Scientist: The surface this nanobody covers is a patch of strands, bordered by loops and part of a helix, on a bacterial DUF4258 domain-containing protein.

The target is: MREVPNQIISLVKDHQVLFSAKARHQLDTGIFDSDDLIHSVLYGQVVKKERDEERAFHYKYTIIGPARSGITIYSCGKIVNLLEKAYFIITFHETR

The starting nanobody is: EVQLVESGGGLVQAGGSLRLSCVASGIVDGLNHMAWYRQPPGNERDWVATIFNDFTFYADSVKGRFTVSRDNAKNTLYLQMNSLEPEDTATYYCWDVERKIWGQGTLVTVSS

Structure prediction before any mutation:
């Protein structure tokens, strides 16, 4: 499957996105901001979907997509359900 | 030393099609990471499409209507634009993401 699931697109469009401590540090110190990551998910493609081994029906998604500058980003994230559903970005890095 | 030259813009009626070309001159090792942007009259430059290796990405406003492609033997990037709408009116630019080089732009005008 290459398309980003509609549920993830909806969460990202509604700004229901969370970042890991590692991802937040990279945003604070790198060349990409949160809007670049959101752009890369919103307009990206799924290159890998992995089952979360701890819980059934939980998946992690590896997405490649463009930042606003056109530089492509790999990100890894998953849907979480805390007070409300959100897309949780675990890691990301620029493609080379 | 590398230069990008766009062509193929012009006046077209709504519903019509155009194919833009972006030819890279100079010493080029292929066009592996390229993008199209457009600047509507009086507005900021907006992202349209990106090609990275075998991946293609599109803005929502053009998805299903525009197709980005390339021919590395000719050092040429293409944008096929179908089902054109007046809101597609803009100067279209190619962008070499790695070399950070813009083309000169080609004007597309879509009449209603």
């Amino acid at each position: 499957m290459r398309e980003v699931p509609n549920q993830i697109i909806s969460l990202v469009k509604d700004h229901q996105v969370l970042f890991s401590a590692k991802a937040r540090h990279q945003l604070d110190t790198g060349i990409f901001d949160s809007d670049d990551l959101i752009h890369s998910v919103l307009y990206g493609q799924v290159v890998k979907k992995e089952r979360d081994e701890e819980r059934a029906f939980h998946y992690k998604y590896t997405i490649i997509g463009p930042a606003r500058s056109g530089i492509t980003i790999y990100s890894c994230g998953k849907i979480v359900n805390l007070l409300e559903k959100a897309y949780f970005i675990i890691t990301f890095h620029e493609t080379r | 030393e590398v230069q990008l030259v766009e062509s193929g813009g012009g006046l077209v009626q709504a519903g019509g099609s155009l194919r833009l070309s972006c030819v890279a001159s100079g010493i080029v090792d292929g066009l592996n990471h390229m993008a199209w942007y457009r600047q509507p009259p009086g507005n900021e430059r907006d992202w349209v499409a990106t090609i990275f290796n075998d991946f293609t990405f599109y803005a929502d406003s053009v998805k299903g209507r525009f197709t980005v492609s390339r021919d590395n033997a000719k050092n040429t990037l293409y944008l096929q634009m179908n089902s054109l709408e007046p809101e597609d009116t803009a100067t279209y630019y190619c962008w070499d993401v790695e070399r950070k080089i813009w083309g000169q732009g080609t004007l597309v005008t879509v009449s209603s």

Numbering is sequential along each chain, not by an antibody scheme. How does the binder sit?

Colleague: Its CDR2 lies over the target's Q45, V47 and I64 to P66. CDR1 and CDR3 meet target G70 to T72, and the framework reaches the helix at H39 and Y43. All structures and outcomes here are unverified predictions from a model. Each step is compared with the reference, the best design up to that point.

Scientist: What does F55L, in the binder's CDR2, do?

Colleague: Predicted binding is reduced. F55 rests against target V47 and I64, whereas the leucine variant has no reliable placement. A smaller side chain may cover that hydrophobic patch less well in this setting.

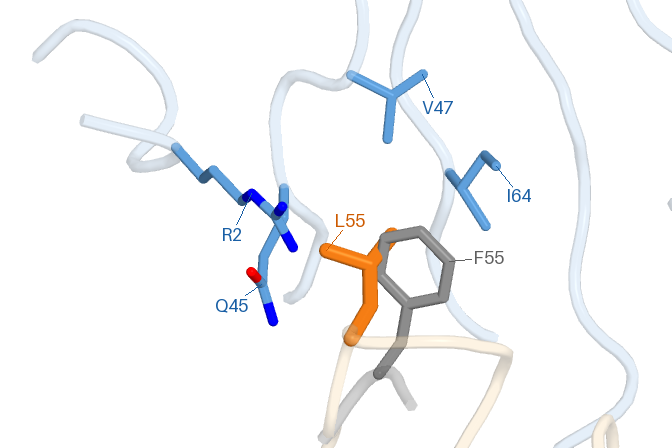
F55L beside target Q45, V47 and I64, with the old side chain gray, the new one orange and target residues blue. Here and below, any dashes link polar atoms that lie close in one sampled model; the description keeps to bonds found in a majority of the models.

Scientist: And F57Y, further along that loop?

Colleague: The modelled interface deteriorates sharply. F57 lies across target G44, Q45, I64, G65 and P66, where glycines let a flat ring approach the backbone. With tyrosine the pose becomes uncertain, perhaps because the added hydroxyl lacks room or a partner.

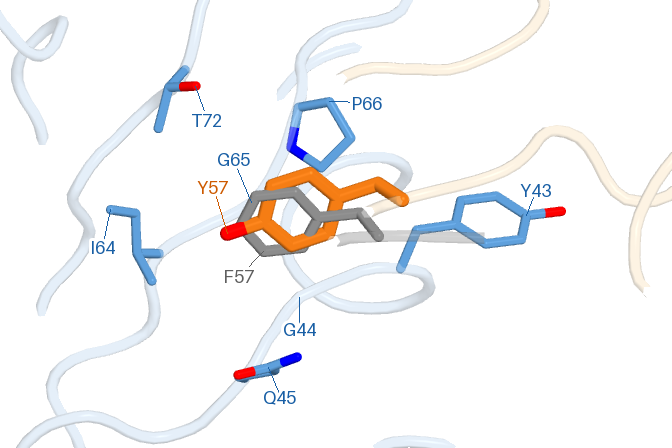
F57Y with target G44, Q45, I64, G65 and P66.

Scientist: What about V97H in CDR3?

Colleague: The modelled interface improves, and this becomes the reference. Valine touches target G70 and I71, while histidine hydrogen-bonds to E94, a carboxylate well suited to a donor. Binder H33 also trades G70, I71 and T72 for a bond to the R96 backbone, and binder W47 gains contact with S69 and G70. The benefit may therefore extend beyond the edited residue.

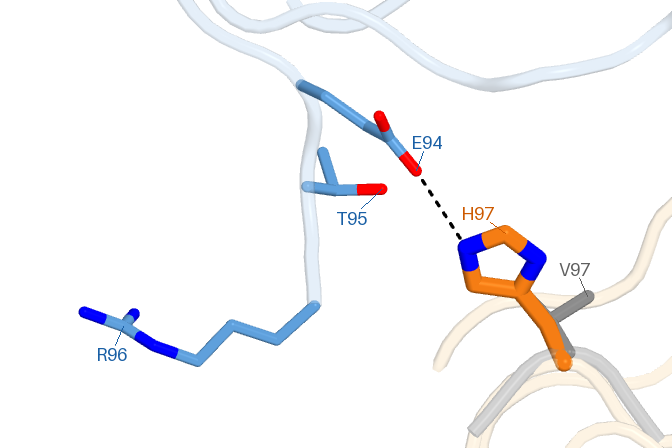
V97H near target E94, T95 and R96, with the old binder laid onto the new pose.

Scientist: How does T56S/F57I fare in CDR2?

Colleague: It is predicted to weaken binding greatly. In the reference, T56 bonds through its backbone to target Q45, and F57 covers the surface around G65. The variant cannot be placed with confidence. Serine retains the backbone groups, so losing the ring is the likelier cause, though this pair cannot establish that.

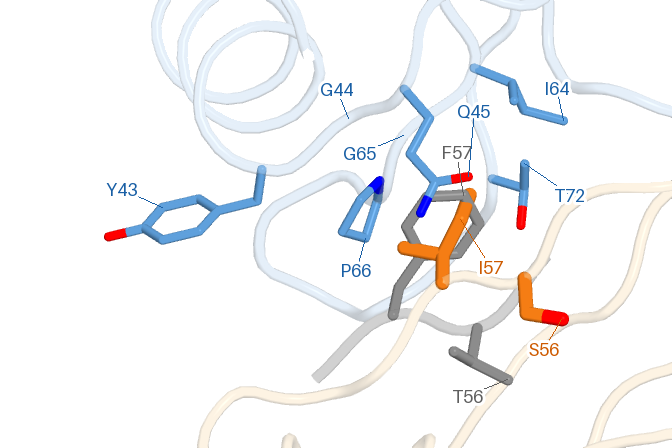
T56S/F57I with target Q45, I64, G65, P66 and T72.

Scientist: And D54P/F55R, in the same loop?

Colleague: Predicted binding is much reduced. D54 has no lasting contact with the target, while F55 leans on Q45, V47 and I64. The variant has no dependable pose. Proline could distort the loop, or arginine could bring a charge onto a largely hydrophobic patch.

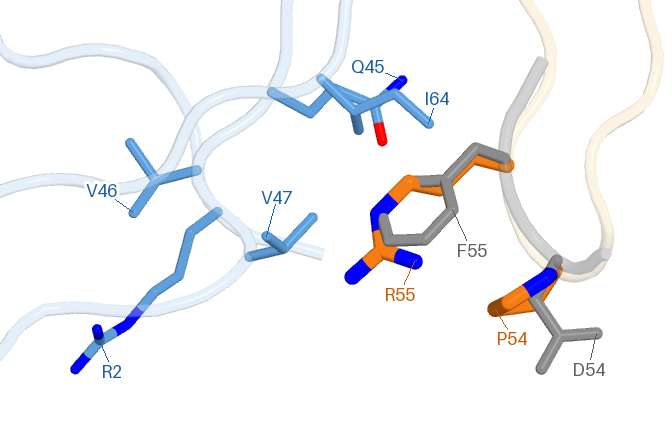
D54P/F55R near target Q45, V47 and I64.

Scientist: What happens with F52Y/F55L, both in CDR2?

Colleague: Predicted binding is improved, and both edits join H97 in the reference. Y52 keeps phenylalanine's contacts with target I64 and T95. L55 keeps I64 but gives up Q45 and V47, so the contacts do not explain the gain. F55L alone is unfavorable in the starting design, but this variant also has H97, so we cannot assign the credit to tyrosine.

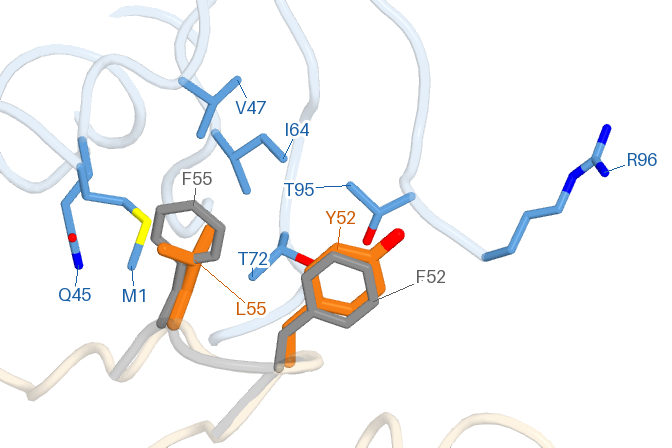
F52Y/F55L with target V47, I64, T72 and T95.

Scientist: Suppose that ring grows, with Y52W?

Colleague: The modelled interface deteriorates. Tryptophan still meets target I64 and T95 and adds a hydrogen bond to the R96 backbone, but binder H97 loses touch with I71. The bulkier ring may shift the binder enough to outweigh the new bond.

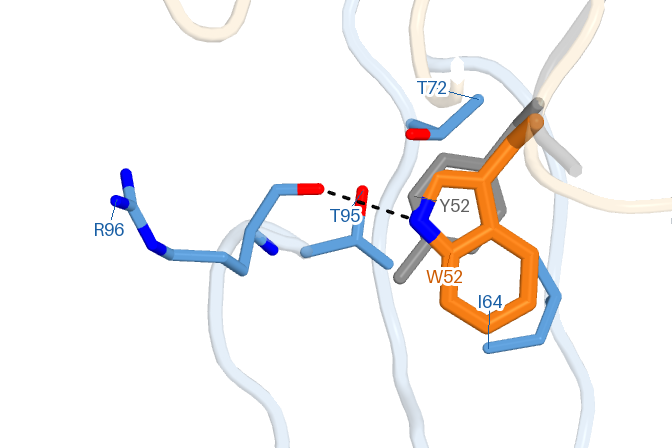
Y52W with target I64, T95 and R96.

Scientist: And an amide there, Y52Q?

Colleague: Predicted binding is essentially unchanged. Glutamine replaces the ring's contacts with hydrogen bonds to target T72 and T95, whose hydroxyls suit an amide. Meanwhile binder T50 loses its bond to the G70 backbone, and H97 loses I71. Gains and losses seem to cancel, and the reference keeps Y52.

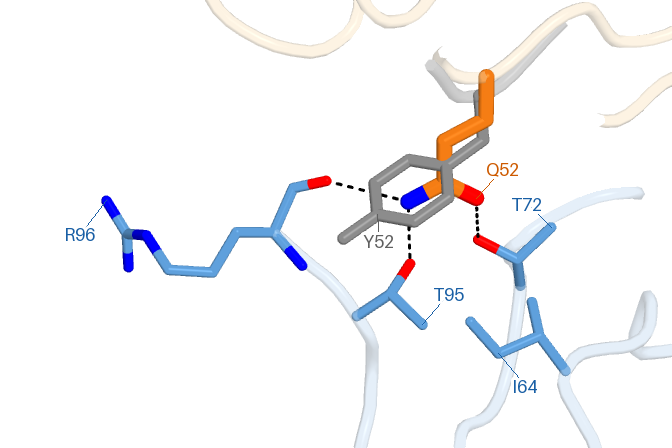
Y52Q with target I64, T72 and T95.

Scientist: What does H33N do in CDR1?

Colleague: This edit is predicted to strengthen binding, and it enters the reference. Histidine hydrogen-bonds to target T72 and the R96 backbone. Asparagine keeps the R96 bond and exchanges T72 for T95. Its compact amide, both donor and acceptor, may fit the end of the target chain better.

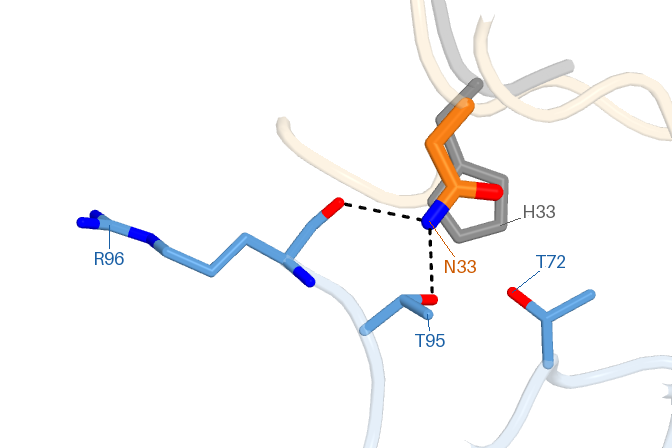
H33N with target T72, T95 and R96.

Scientist: Back in CDR2, what about L55D/F57M?

Colleague: The modelled interface deteriorates badly. L55 touches target M1 and I64, and F57 spans the patch around G65, but the variant's placement is unreliable. Aspartate brings charge to hydrophobic neighbors, and methionine replaces a rigid ring with a flexible chain. Either could be responsible.

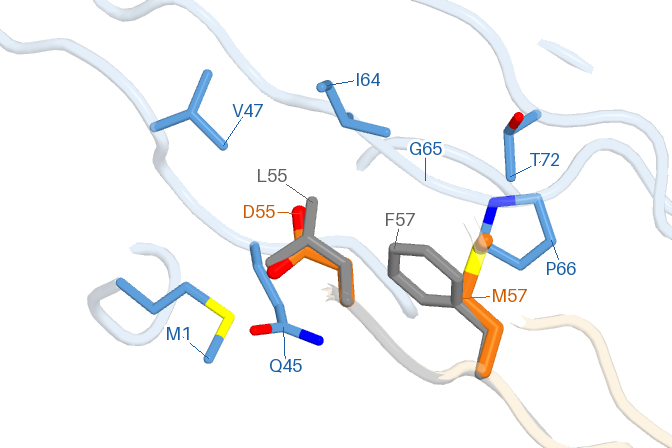
L55D/F57M near target M1, I64, G65 and P66, with the variant laid onto the earlier design's pose.

Scientist: How about N33I in CDR1?

Colleague: Predicted binding is greatly reduced. N33 bonds to target T95 and the R96 backbone, and with isoleucine the model finds no convincing pose. A hydrocarbon side chain cannot form those bonds, which probably leaves the target's polar groups unsatisfied.

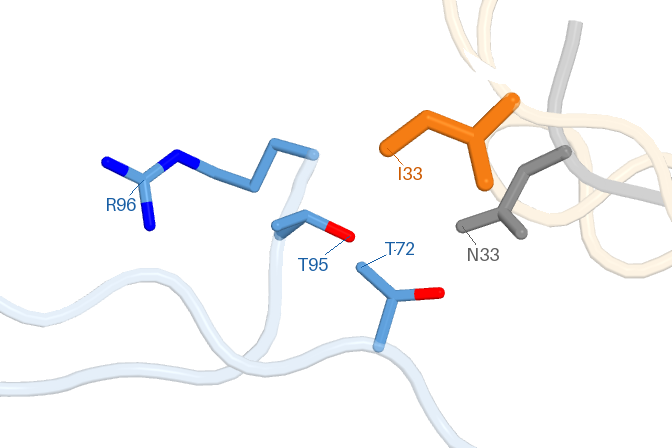
N33I with target T72, T95 and R96.

Scientist: And a positive charge in CDR2, Y52R?

Colleague: It is predicted to weaken binding severely. Tyrosine nestles against target I64 and T95, while the arginine variant has no trustworthy pose. A long, charged side chain may be hard to accommodate beside I64 and near the target's own R96.

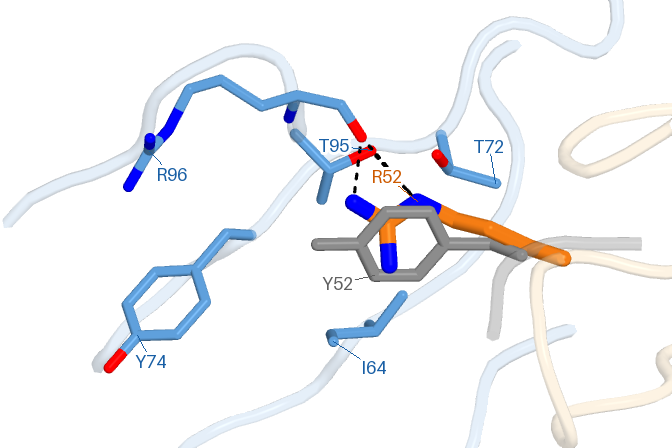
Y52R with target I64, T95 and R96.

Scientist: What about the opposite charge, Y52E?

Colleague: Predicted binding is again much reduced. Glutamate touches target T95 and hydrogen-bonds to T72 and T95, but the I64 contact goes, as does binder N33's bond to T95. Glutamine reaches the same threonines without a net penalty, so burying a charge or displacing N33's bond may be the cost.

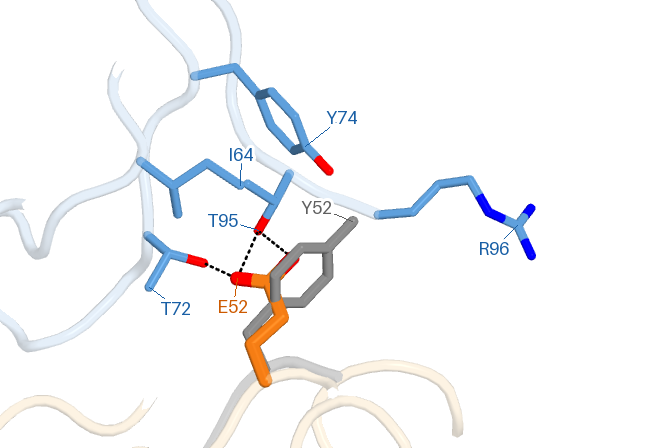
Y52E with target I64, T72 and T95.

Scientist: And an aliphatic side chain, Y52L?

Colleague: The modelled interface suffers a large deterioration. Leucine touches target I64 and T95 as tyrosine does, yet binder N33 loses its bond to T95. Glutamate causes the same loss, which suggests that position 52 matters partly through how it supports N33.

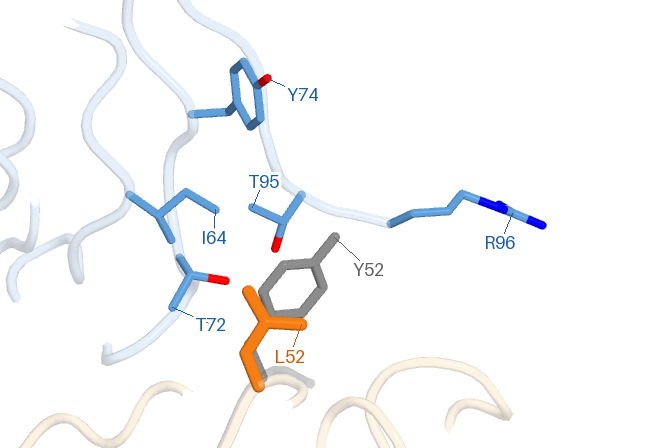
Y52L with target I64, T72 and T95.

Scientist: What does T50A do, at the start of CDR2?

Colleague: Predicted binding is reduced. Threonine hydrogen-bonds to the target's G70 backbone, whereas alanine only grazes G70 and T72. Binder N33 gains some contact with R96, apparently too little to make up for the missing hydroxyl.

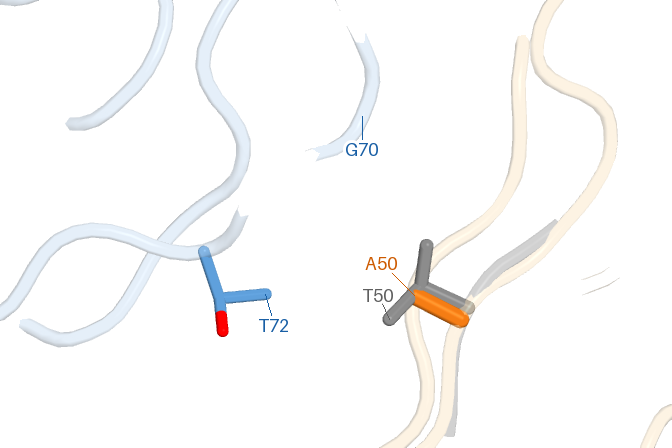
T50A with target G70 and T72.

Scientist: And N33T in CDR1?

Colleague: The modelled interface deteriorates. Threonine retains the bond to the target's R96 backbone but loses the one to T95. Its shorter side chain probably cannot bridge them as asparagine does.

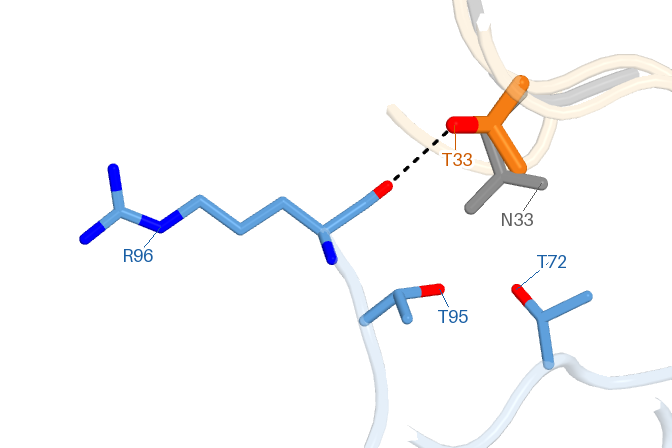
N33T with target T72, T95 and R96.

Scientist: How does F57I fare by itself in CDR2?

Colleague: Predicted binding is drastically reduced. F57 covers target G44, Q45, I64, G65, P66 and T72, and with isoleucine the binder has no reliable position. This edit could thus account for the T56S/F57I result unaided. Being hydrophobic seems insufficient here without the flat ring.

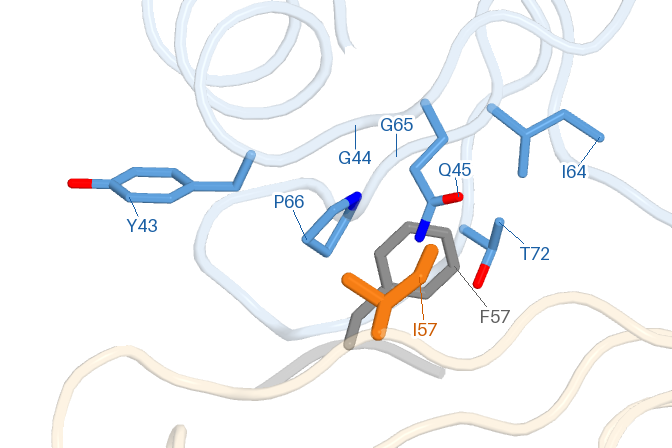
F57I with target G44, Q45, I64, G65, P66 and T72.

Scientist: What about N33Y in CDR1?

Colleague: It is predicted to weaken binding. Tyrosine abandons target T95 and R96 to lie against T72, bonding to its side chain and backbone. Binder H97 also loses its bond to E94. The large ring seems to gain T72 at the expense of the contacts at the target's tail.

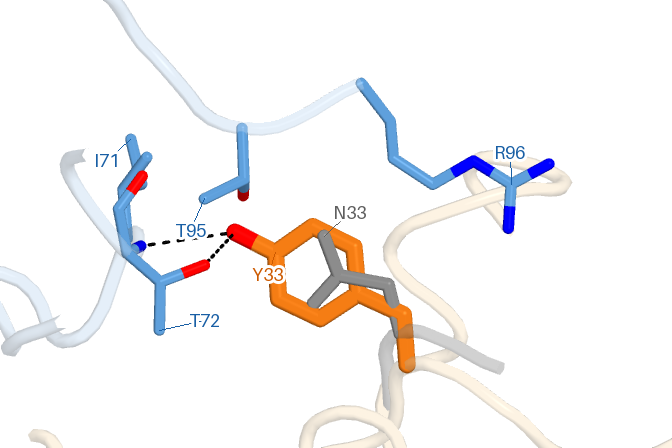
N33Y with target I71, T72, T95 and R96.

Scientist: Which design comes out best overall?

Colleague: The one carrying H33N/F52Y/F55L/V97H. Its predicted binding is greatly improved over the start, and its interface is modelled with confidence.

Its sequence is: EVQLVESGGGLVQAGGSLRLSCVASGIVDGLNNMAWYRQPPGNERDWVATIYNDLTFYADSVKGRFTVSRDNAKNTLYLQMNSLEPEDTATYYCWDHERKIWGQGTLVTVSS

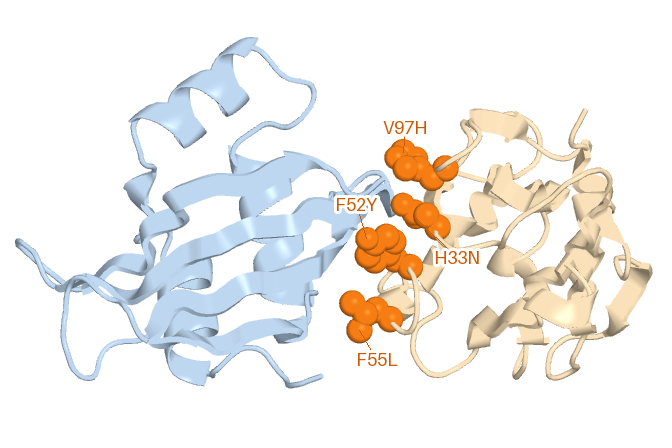
The final complex, with the target pale blue, the binder pale orange and the side chains that differ from the start as orange spheres.

Scientist: So what does this target want from a binder?

Colleague: The predictions favor hydrophobic cover around target I64 and G65, with well-placed hydrogen bonds toward the end of the chain. On the binder, that means phenylalanine at 57, where even tyrosine is disfavored, and a hydrophobic residue at 55, with leucine's value depending on its surroundings. Position 52 favors tyrosine, with glutamine about equal.

On the polar side, the predictions favor a small amide at binder position 33 for target T95 and R96, histidine at 97 for E94, and threonine's hydroxyl at 50 for the G70 backbone. Binder Y37, W47 and D60 add framework contacts, though no step tests them.

Avoid charge, leucine or tryptophan at 52, and isoleucine, threonine or tyrosine at 33. Charge at 55 is suspect too, though it appears only alongside other edits. A new hydrogen bond is not enough by itself, since several variants gain one, lose a neighbor's contact and are predicted to bind more weakly.